The starting design is a 125-residue nanobody that sits against a largely helical face of its target, a death-on-curing family toxin from an Actinomycetes type II toxin-antitoxin system.

Target: MTPNVLIMINSVVLGGSAEIRDAGLLAAAATRPDAVLAGQDAYPTIEQKAAAVLHSVVRTRPFVRGNKATGWIACRMMLRCHRKRPSLSTAEAYDLIDELVTVDMSVAELVAAMKITDR

Starting nanobody: QLQLQESGPGLVKPSETLSLTCTVSGGSISWIGYEWGWIRQPPGKGLEWIGHIIIVLGSNYNPSLENRVTISVDTSKNQFSLKLSSVTAADTAVYYCARDDILQDDKSDLNYEYRGQGTLVTVSS

Predicted complex (target, then binder):
Amino acid sequence: MTPNVLIMINSVVLGGSAEIRDAGLLAAAATRPDAVLAGQDAYPTIEQKAAAVLHSVVRTRPFVRGNKATGWIACRMMLRCHRKRPSLSTAEAYDLIDELVTVDMSVAELVAAMKITDR
Amino acid sequence: QLQLQESGPGLVKPSETLSLTCTVSGGSISWIGYEWGWIRQPPGKGLEWIGHIIIVLGSNYNPSLENRVTISVDTSKNQFSLKLSSVTAADTAVYYCARDDILQDDKSDLNYEYRGQGTLVTVSS
């Protein structure tokens, strides 16, 4: 995932130009999946990598608007690239994203809640 | 109206590389929301998924073919391509290019929203 991909997604979400609030938080959200600690991937699976992007975009809000939709679309694109999908209805996805905003949810808890399956 | 058209040689010699191009008209290949794929149907058999590309994220291939397959994009020509190396008679099939919407909840990789008419490629001496 790169900052430019998140910017492109935000532009689609807004139906116009992307609205960056904080470039540093944008870069941090985009690079989080590739984080390494003590020589090991912090997020070794595609499920964890995709959830890490969603988690950061929703909670740190790098965009002025459309952070929820941008984060969700980025997560689904990463999963779909590896032939995976969340097993959630639109309503369930909406509720999960709202919970992610209001509750101290970890990346691991977010992965579990998405009920990710093969396509 | 969106149209997908396969093109390339209809006859390929064994051990050579099968090369096909899909030309997209009536829509842009560059839009971030689309997946572009290749599928094939050998004579008398079912459809087989070959692989796909999501332009900004990369490609993914059928594990049974992944050592021999490359999918690439030329955005300037609004085209994407398939290369399948080291072909044998088992690679004789009708080849289709296709597009799907990334945000759609379809559970099948063979159920593309749009598909070309297909082109027969015969592998023969």
């Amino acid at each position: 995932m790169t900052p430019n991909v998140l910017i492109m997604i935000n532009s689609v979400v807004l139906g116009g130009s992307a609205e960056i609030r904080d470039a540093g938080l944008l870069a941090a959200a985009a690079t989080r999946p590739d984080a390494v600690l003590a020589g090991q991937d912090a997020y070794p699976t595609i499920e964890q990598k995709a959830a890490a992007v969603l988690h950061s975009v929703v909670r740190t809000r790098p965009f002025v608007r459309g952070n929820k939709a941008t984060g969700w679309i980025a997560c689904r694109m990463m999963l779909r690239c590896h032939r995976k999908r969340p097993s959630l209805s639109t309503a369930e996805a909406y509720d999960l994203i709202d919970e992610l905003v209001t509750v101290d949810m970890s990346v691991a808890e977010l992965v579990a809640a998405m009920k990710i399956t093969d396509r | 109206q969106l149209q997908l058209q396969e093109s390339g040689p209809g006859l390929v010699k064994p051990s050579e590389t099968l090369s096909l191009t899909c030309t997209v008209s009536g829509g842009s290949i560059s839009w971030i929301g689309y997946e572009w794929g290749w599928i094939r149907q050998p004579p008398g058999k079912g459809l087989e998924w070959i692989g796909h590309i999501i332009i900004v994220l990369g490609s993914n291939y059928n594990p049974s073919l992944e050592n021999r397959v490359t999918i690439s994009v030329d955005t300037s020509k609004n085209q994407f391509s398939l290369k399948l190396s080291s072909v044998t008679a088992a690679d004789t099939a009708v080849y289709y290019c296709a597009r799907d919407d990334i945000l759609q909840d379809d559970k099948s990789d063979l159920n593309y929203e749009y598909r070309g008419q297909g082109t027969l490629v015969t592998v023969s001496s």

The nanobody's CDR1 and CDR2 loops cover a hydrophobic patch formed by target V5, M8, V12, M77 and C81. CDR3 combines packing and backbone hydrogen bonds with salt bridges to target R76, R80, R83, R85 and R119. Numbering is sequential along each chain, rather than following an antibody scheme.

All structures and binding changes here are computed, and none has been checked by measurement. Each mutant is built on and compared with the reference, meaning the best design so far.

## Mutant 1: L103H

In the model, does L103H tighten or loosen the complex?

Result: It loosens the modelled complex. In CDR3, L103 rests against target I73 while its backbone hydrogen-bonds to target R76. Histidine cannot be placed reliably, but its polar ring may be a poor partner for isoleucine.

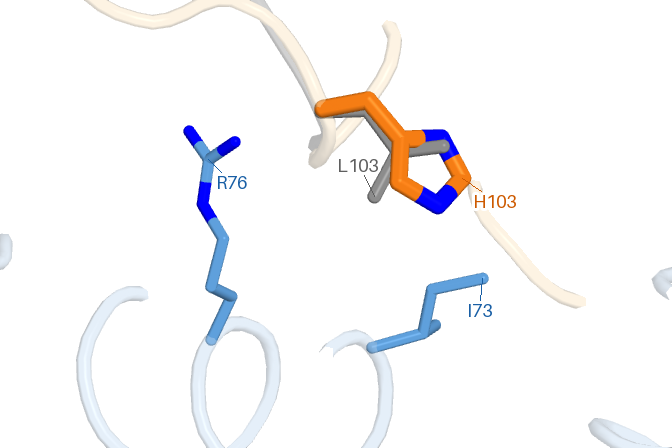
L103H beside target I73 and R76, with the old side chain gray, the new one orange and target residues blue. Only one of the repeated predictions is pictured each time, with dashes for its possible hydrogen bonds; the text counts only contacts that most of the models share.

## Mutant 2: I54Q

Could I54Q give the nanobody a tighter hold?

Result: No, a looser hold is predicted. I54 in CDR2 lies against target R80 and C81. The glutamine's position is uncertain, though an amide plausibly suits this packing role less well than a branched hydrocarbon.

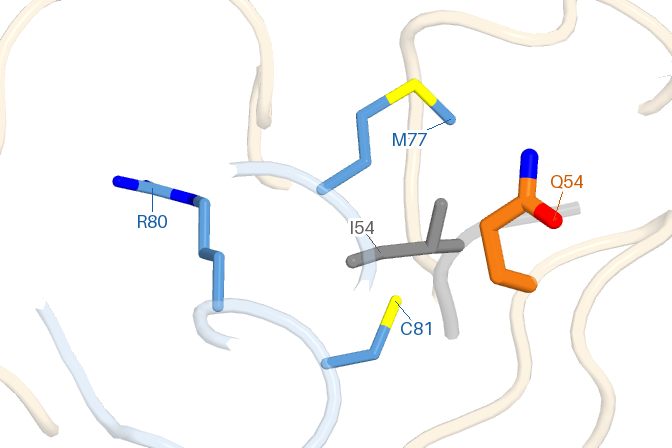
I54Q with target M77, R80 and C81.

## Mutant 3: N60W and L103Y

Is the N60W and L103Y variant worth pursuing for binding?

Result: No, it is expected to bind worse. N60 in CDR2 hydrogen-bonds to the backbone of target C81, and binder L103 touches target I73. Neither replacement has a dependable modelled position. The bulky rings may fit poorly, but their effects cannot be separated.

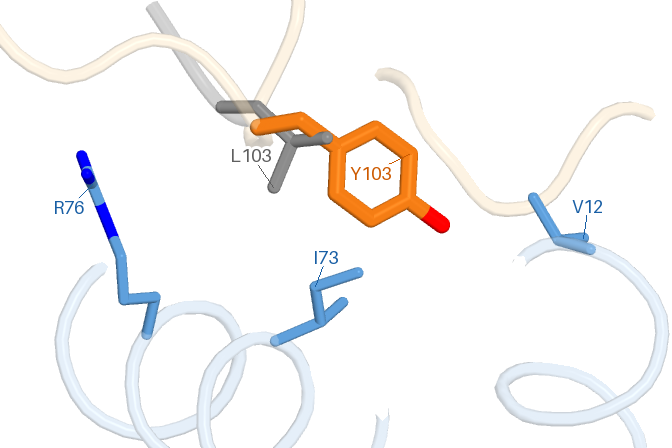
L103Y with target V12, I73 and R76.

## Mutant 4: G33L and D106S

What's the binding verdict on G33L with D106S?

Result: Favorable, with much stronger predicted binding. G33 in CDR1 has no lasting target contact, whereas leucine reaches target M77. In CDR3, D106 only grazes target R119, whereas serine hydrogen-bonds to it. The added hydrophobic packing, the new bond or both could explain the gain. This mutant becomes the reference.

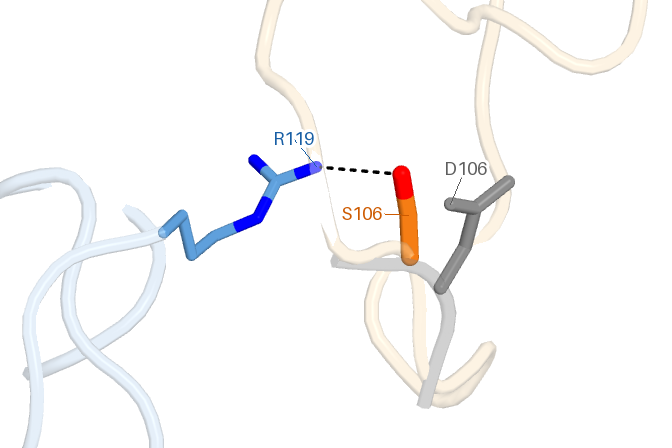
D106S with target R119.

## Mutant 5: N111D

Would N111D tighten or loosen the grip on the target?

Result: Likely neither, as predicted binding is about the same. Neither residue at this CDR3 position keeps contact with the target, so the added charge probably has no partner there. The reference keeps N111.

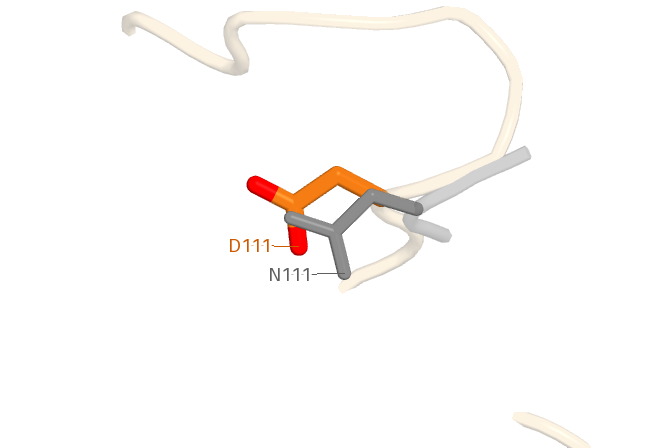
N111D, with no target residue close enough to draw.

## Mutant 6: D101E and D105R

True or false: D101E with D105R would cost the nanobody some binding.

Result: True, a loss is predicted. In CDR3, E101 preserves the backbone hydrogen bond to target R80. Binder D105 only brushes target R85 in this reference, and arginine instead skims target S89 and T90. Binder S106 also loses its bond to target R119. Reversing a negative charge near target arginines may hurt, although neither substitution is tested alone.

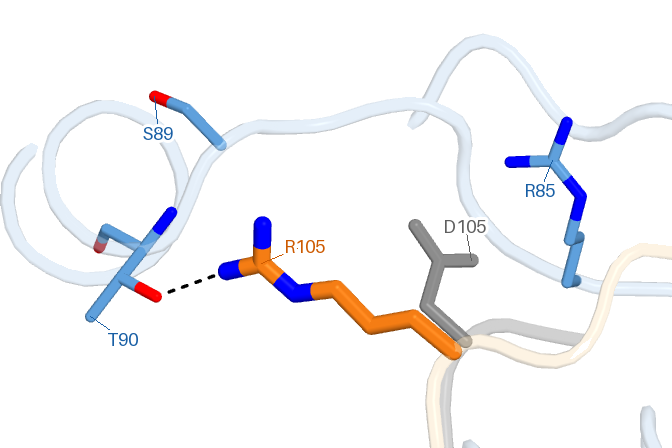
D105R with target R85, S89 and T90.

## Mutant 7: I102W

Does I102W tighten or loosen the computed complex?

Result: It loosens the computed complex greatly. I102 in CDR3 nestles against target M77 and R80, and its backbone hydrogen-bonds to that arginine. The model gives no trustworthy placement for tryptophan, which may simply be too large for the space.

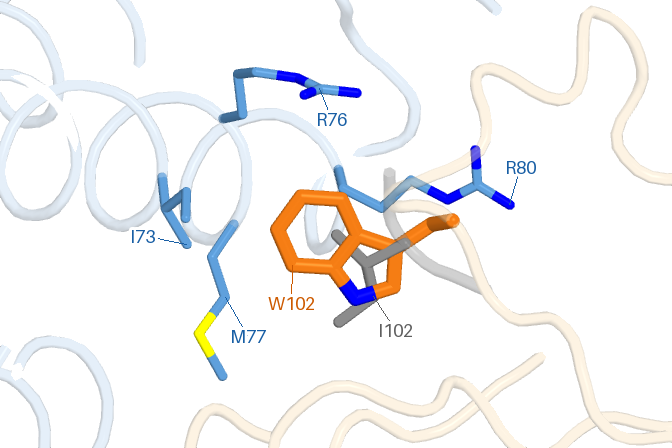
I102W with target I73, R76, M77 and R80.

## Mutant 8: H52Y and D101F

Could H52Y with D101F strengthen the hold on the target?

Result: No, the modelled hold is looser. In CDR2, H52 touches target C81 and hydrogen-bonds to its backbone, while tyrosine makes such contacts with target R80 and R83. In CDR3, F101 loses the backbone bond to target R80, and neighboring D100 and I102 let go of that arginine too. Binder D109 gains a salt bridge to it, apparently too little compensation. Either substitution could be responsible.

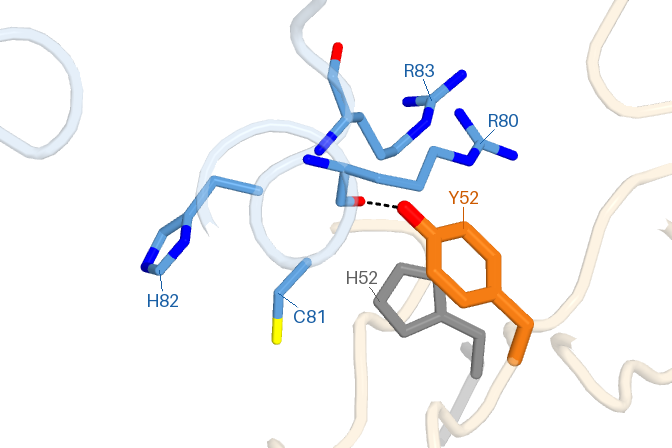
H52Y with target R80, C81, H82 and R83.

## Mutant 9: L57M

Is L57M worth pursuing for binding?

Result: Yes, it is predicted to bind better. L57 in CDR2 touches target M77 and C81, and methionine keeps both while extending to target M1 and V5. Binder V56 and N60 also gain packing. The longer, flexible chain seems to cover the hydrophobic patch well enough to offset losses elsewhere: binder L33 leaves target M77, and binder H52 and S106 lose their hydrogen bonds. L57M joins the reference.

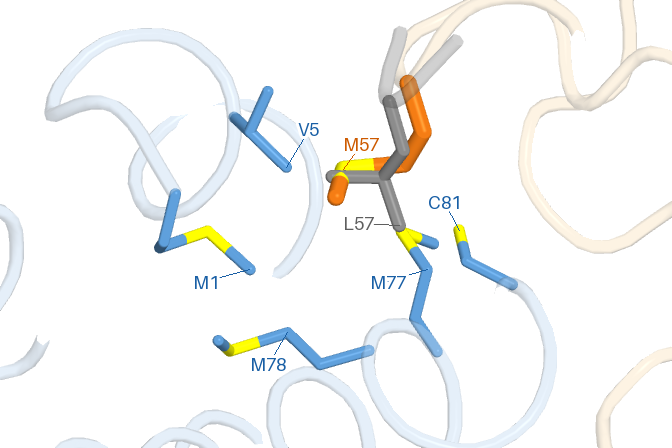
L57M with target M1, V5, M77, M78 and C81.

## Mutant 10: H52E and L103T

What's the verdict on H52E with L103T?

Result: Unfavorable, with weaker computed binding. Binder E52 trades histidine's packing against target C81 for salt bridges to target R83 and R119. Binder T103 still touches target I73 but loses leucine's packing and backbone bond with target R76. The backbone bond from binder I102 also shifts from target R80 to R76. Lost packing may outweigh the new charge pairs, though neither substitution is isolated.

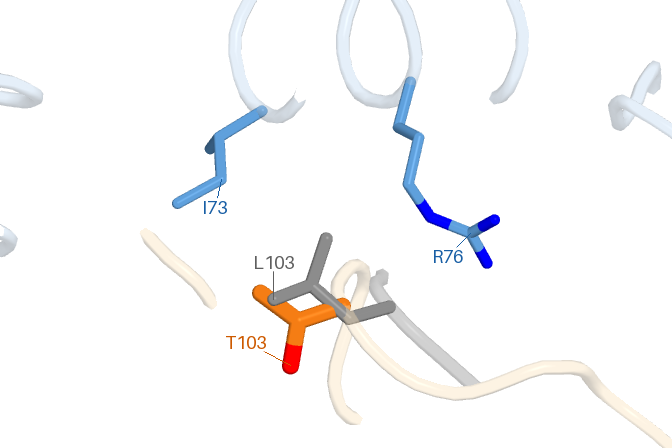
L103T with target I73 and R76.

## Mutant 11: Q104R

Would Q104R tighten or loosen the grip?

Result: Tighten it, according to the prediction. The backbone hydrogen bond from this CDR3 position moves from target R76 to R80. Binder D105 switches its salt bridge from target R76 to R85, binder S106 regains its bond to target R119, and binder E35 settles against target R80. Since the new arginine bonds through its backbone, it may help indirectly by adjusting the loop. Q104R is carried into the reference.

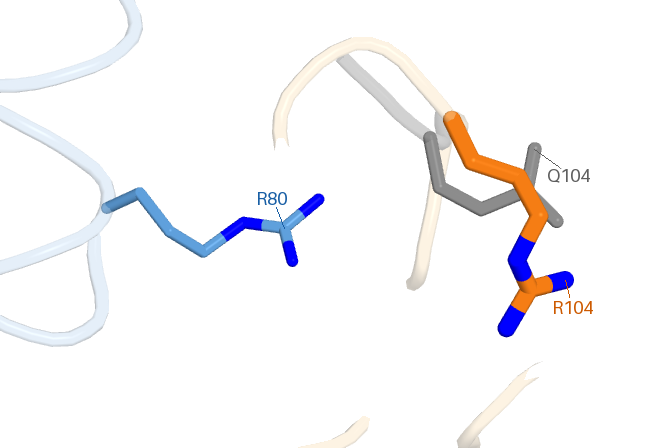
Q104R with target R80.

## Mutant 12: W31L and D100Y

True or false: W31L with D100Y would sacrifice some binding.

Result: True, and the predicted loss is large. W31 in CDR1 leans on target V12, a contact the smaller leucine does not maintain. D100 in CDR3 forms salt bridges with target R80 and R119, whereas neutral tyrosine merely lies against the former. Binder I102 also loses its backbone bond to target R80. The missing charge and the missing tryptophan are both plausible causes.

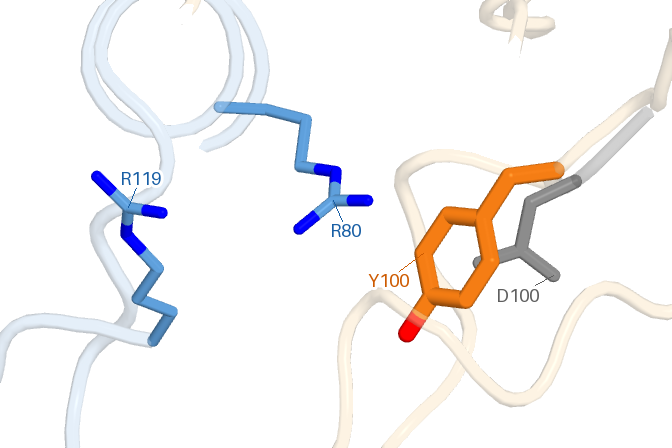
D100Y with target R80 and R119.

## Mutant 13: R104H

In the model, does R104H make the complex tighter or looser?

Result: The modelled complex is looser. Histidine keeps the backbone bond to target R80, but three other contacts disappear: binder E35 packing with target R80, binder M57 with target M1, and binder S106 bonding to target R119. This again suggests that arginine helps through the surrounding interface.

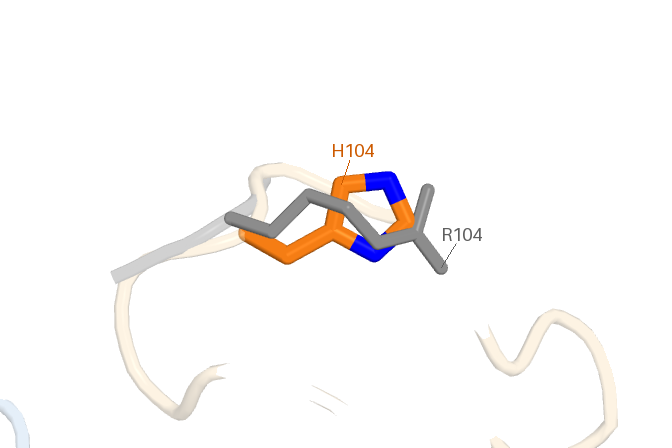
R104H, with no target residue close enough to draw.

## Mutant 14: I102T

Could I102T give the nanobody a firmer hold?

Result: No, the hold is expected to loosen. Threonine preserves this CDR3 position's contacts with target R80 but loses target M77, while other contacts shift both ways. Taken with I102W, this suggests a site suited to a medium-sized hydrophobic side chain.

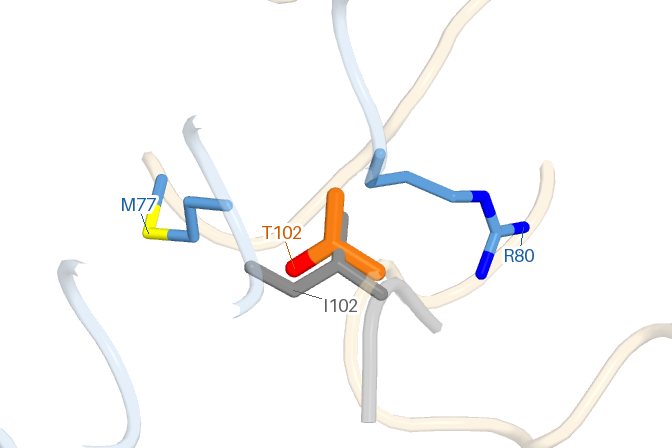
I102T with target M77 and R80.

## Mutant 15: M57W

Is the M57W variant worth pursuing for binding?

Result: No, its predicted binding is worse. Tryptophan at this CDR2 position keeps target M1, M77 and C81 and adds M78, but both it and binder V56 lose target V5. A rigid ring probably follows this surface less well than flexible methionine, which stays in the reference.

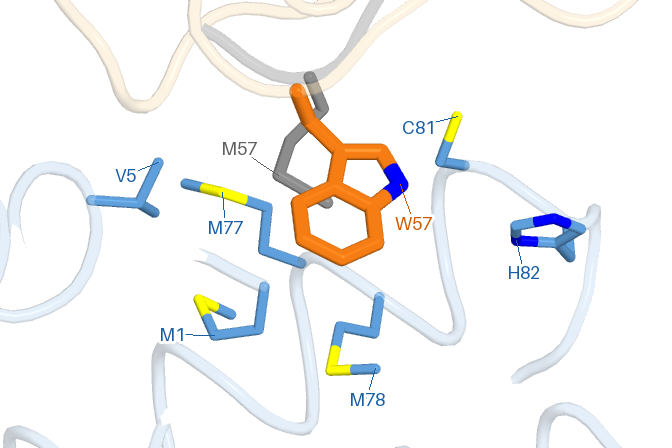
M57W with target M1, V5, M77, M78, C81 and H82.

## What this target wants

The best design carries G33L, L57M, Q104R and D106S. It is predicted to bind far better than the start, with a confidently modelled interface.

Final nanobody: QLQLQESGPGLVKPSETLSLTCTVSGGSISWILYEWGWIRQPPGKGLEWIGHIIIVMGSNYNPSLENRVTISVDTSKNQFSLKLSSVTAADTAVYYCARDDILRDSKSDLNYEYRGQGTLVTVSS

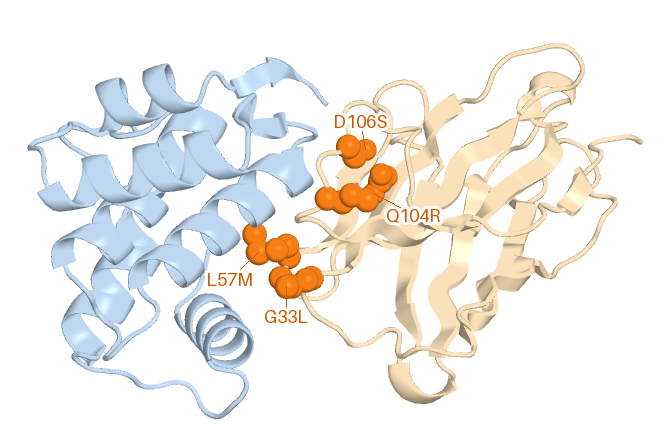
The final complex, with the target pale blue, the binder pale orange and side chains that differ from the start as orange spheres.

Over the target's hydrophobic helical face, the predictions favor nonpolar, nonaromatic side chains at binder I54, M57, I102 and L103, with W31, I32 and V56 extending the coverage. Binder L33 and S106 are favored as a pair, though only S106 keeps a steady target contact in the final model.

Around the target's arginines, especially R80, the favored design uses acidic binder residues E35, D100, D105 and D109, plus backbone hydrogen bonds from binder positions 101 to 104. Charge alone is an incomplete guide, since arginine outranks glutamine and histidine at binder 104.

The predictions argue against the polar replacements tried at binder 54, 102 and 103, and against tryptophan at 57 or especially 102. More tentatively, because the evidence comes from paired substitutions, they favor keeping binder W31, H52, N60 and the aspartates at 100, 101 and 105.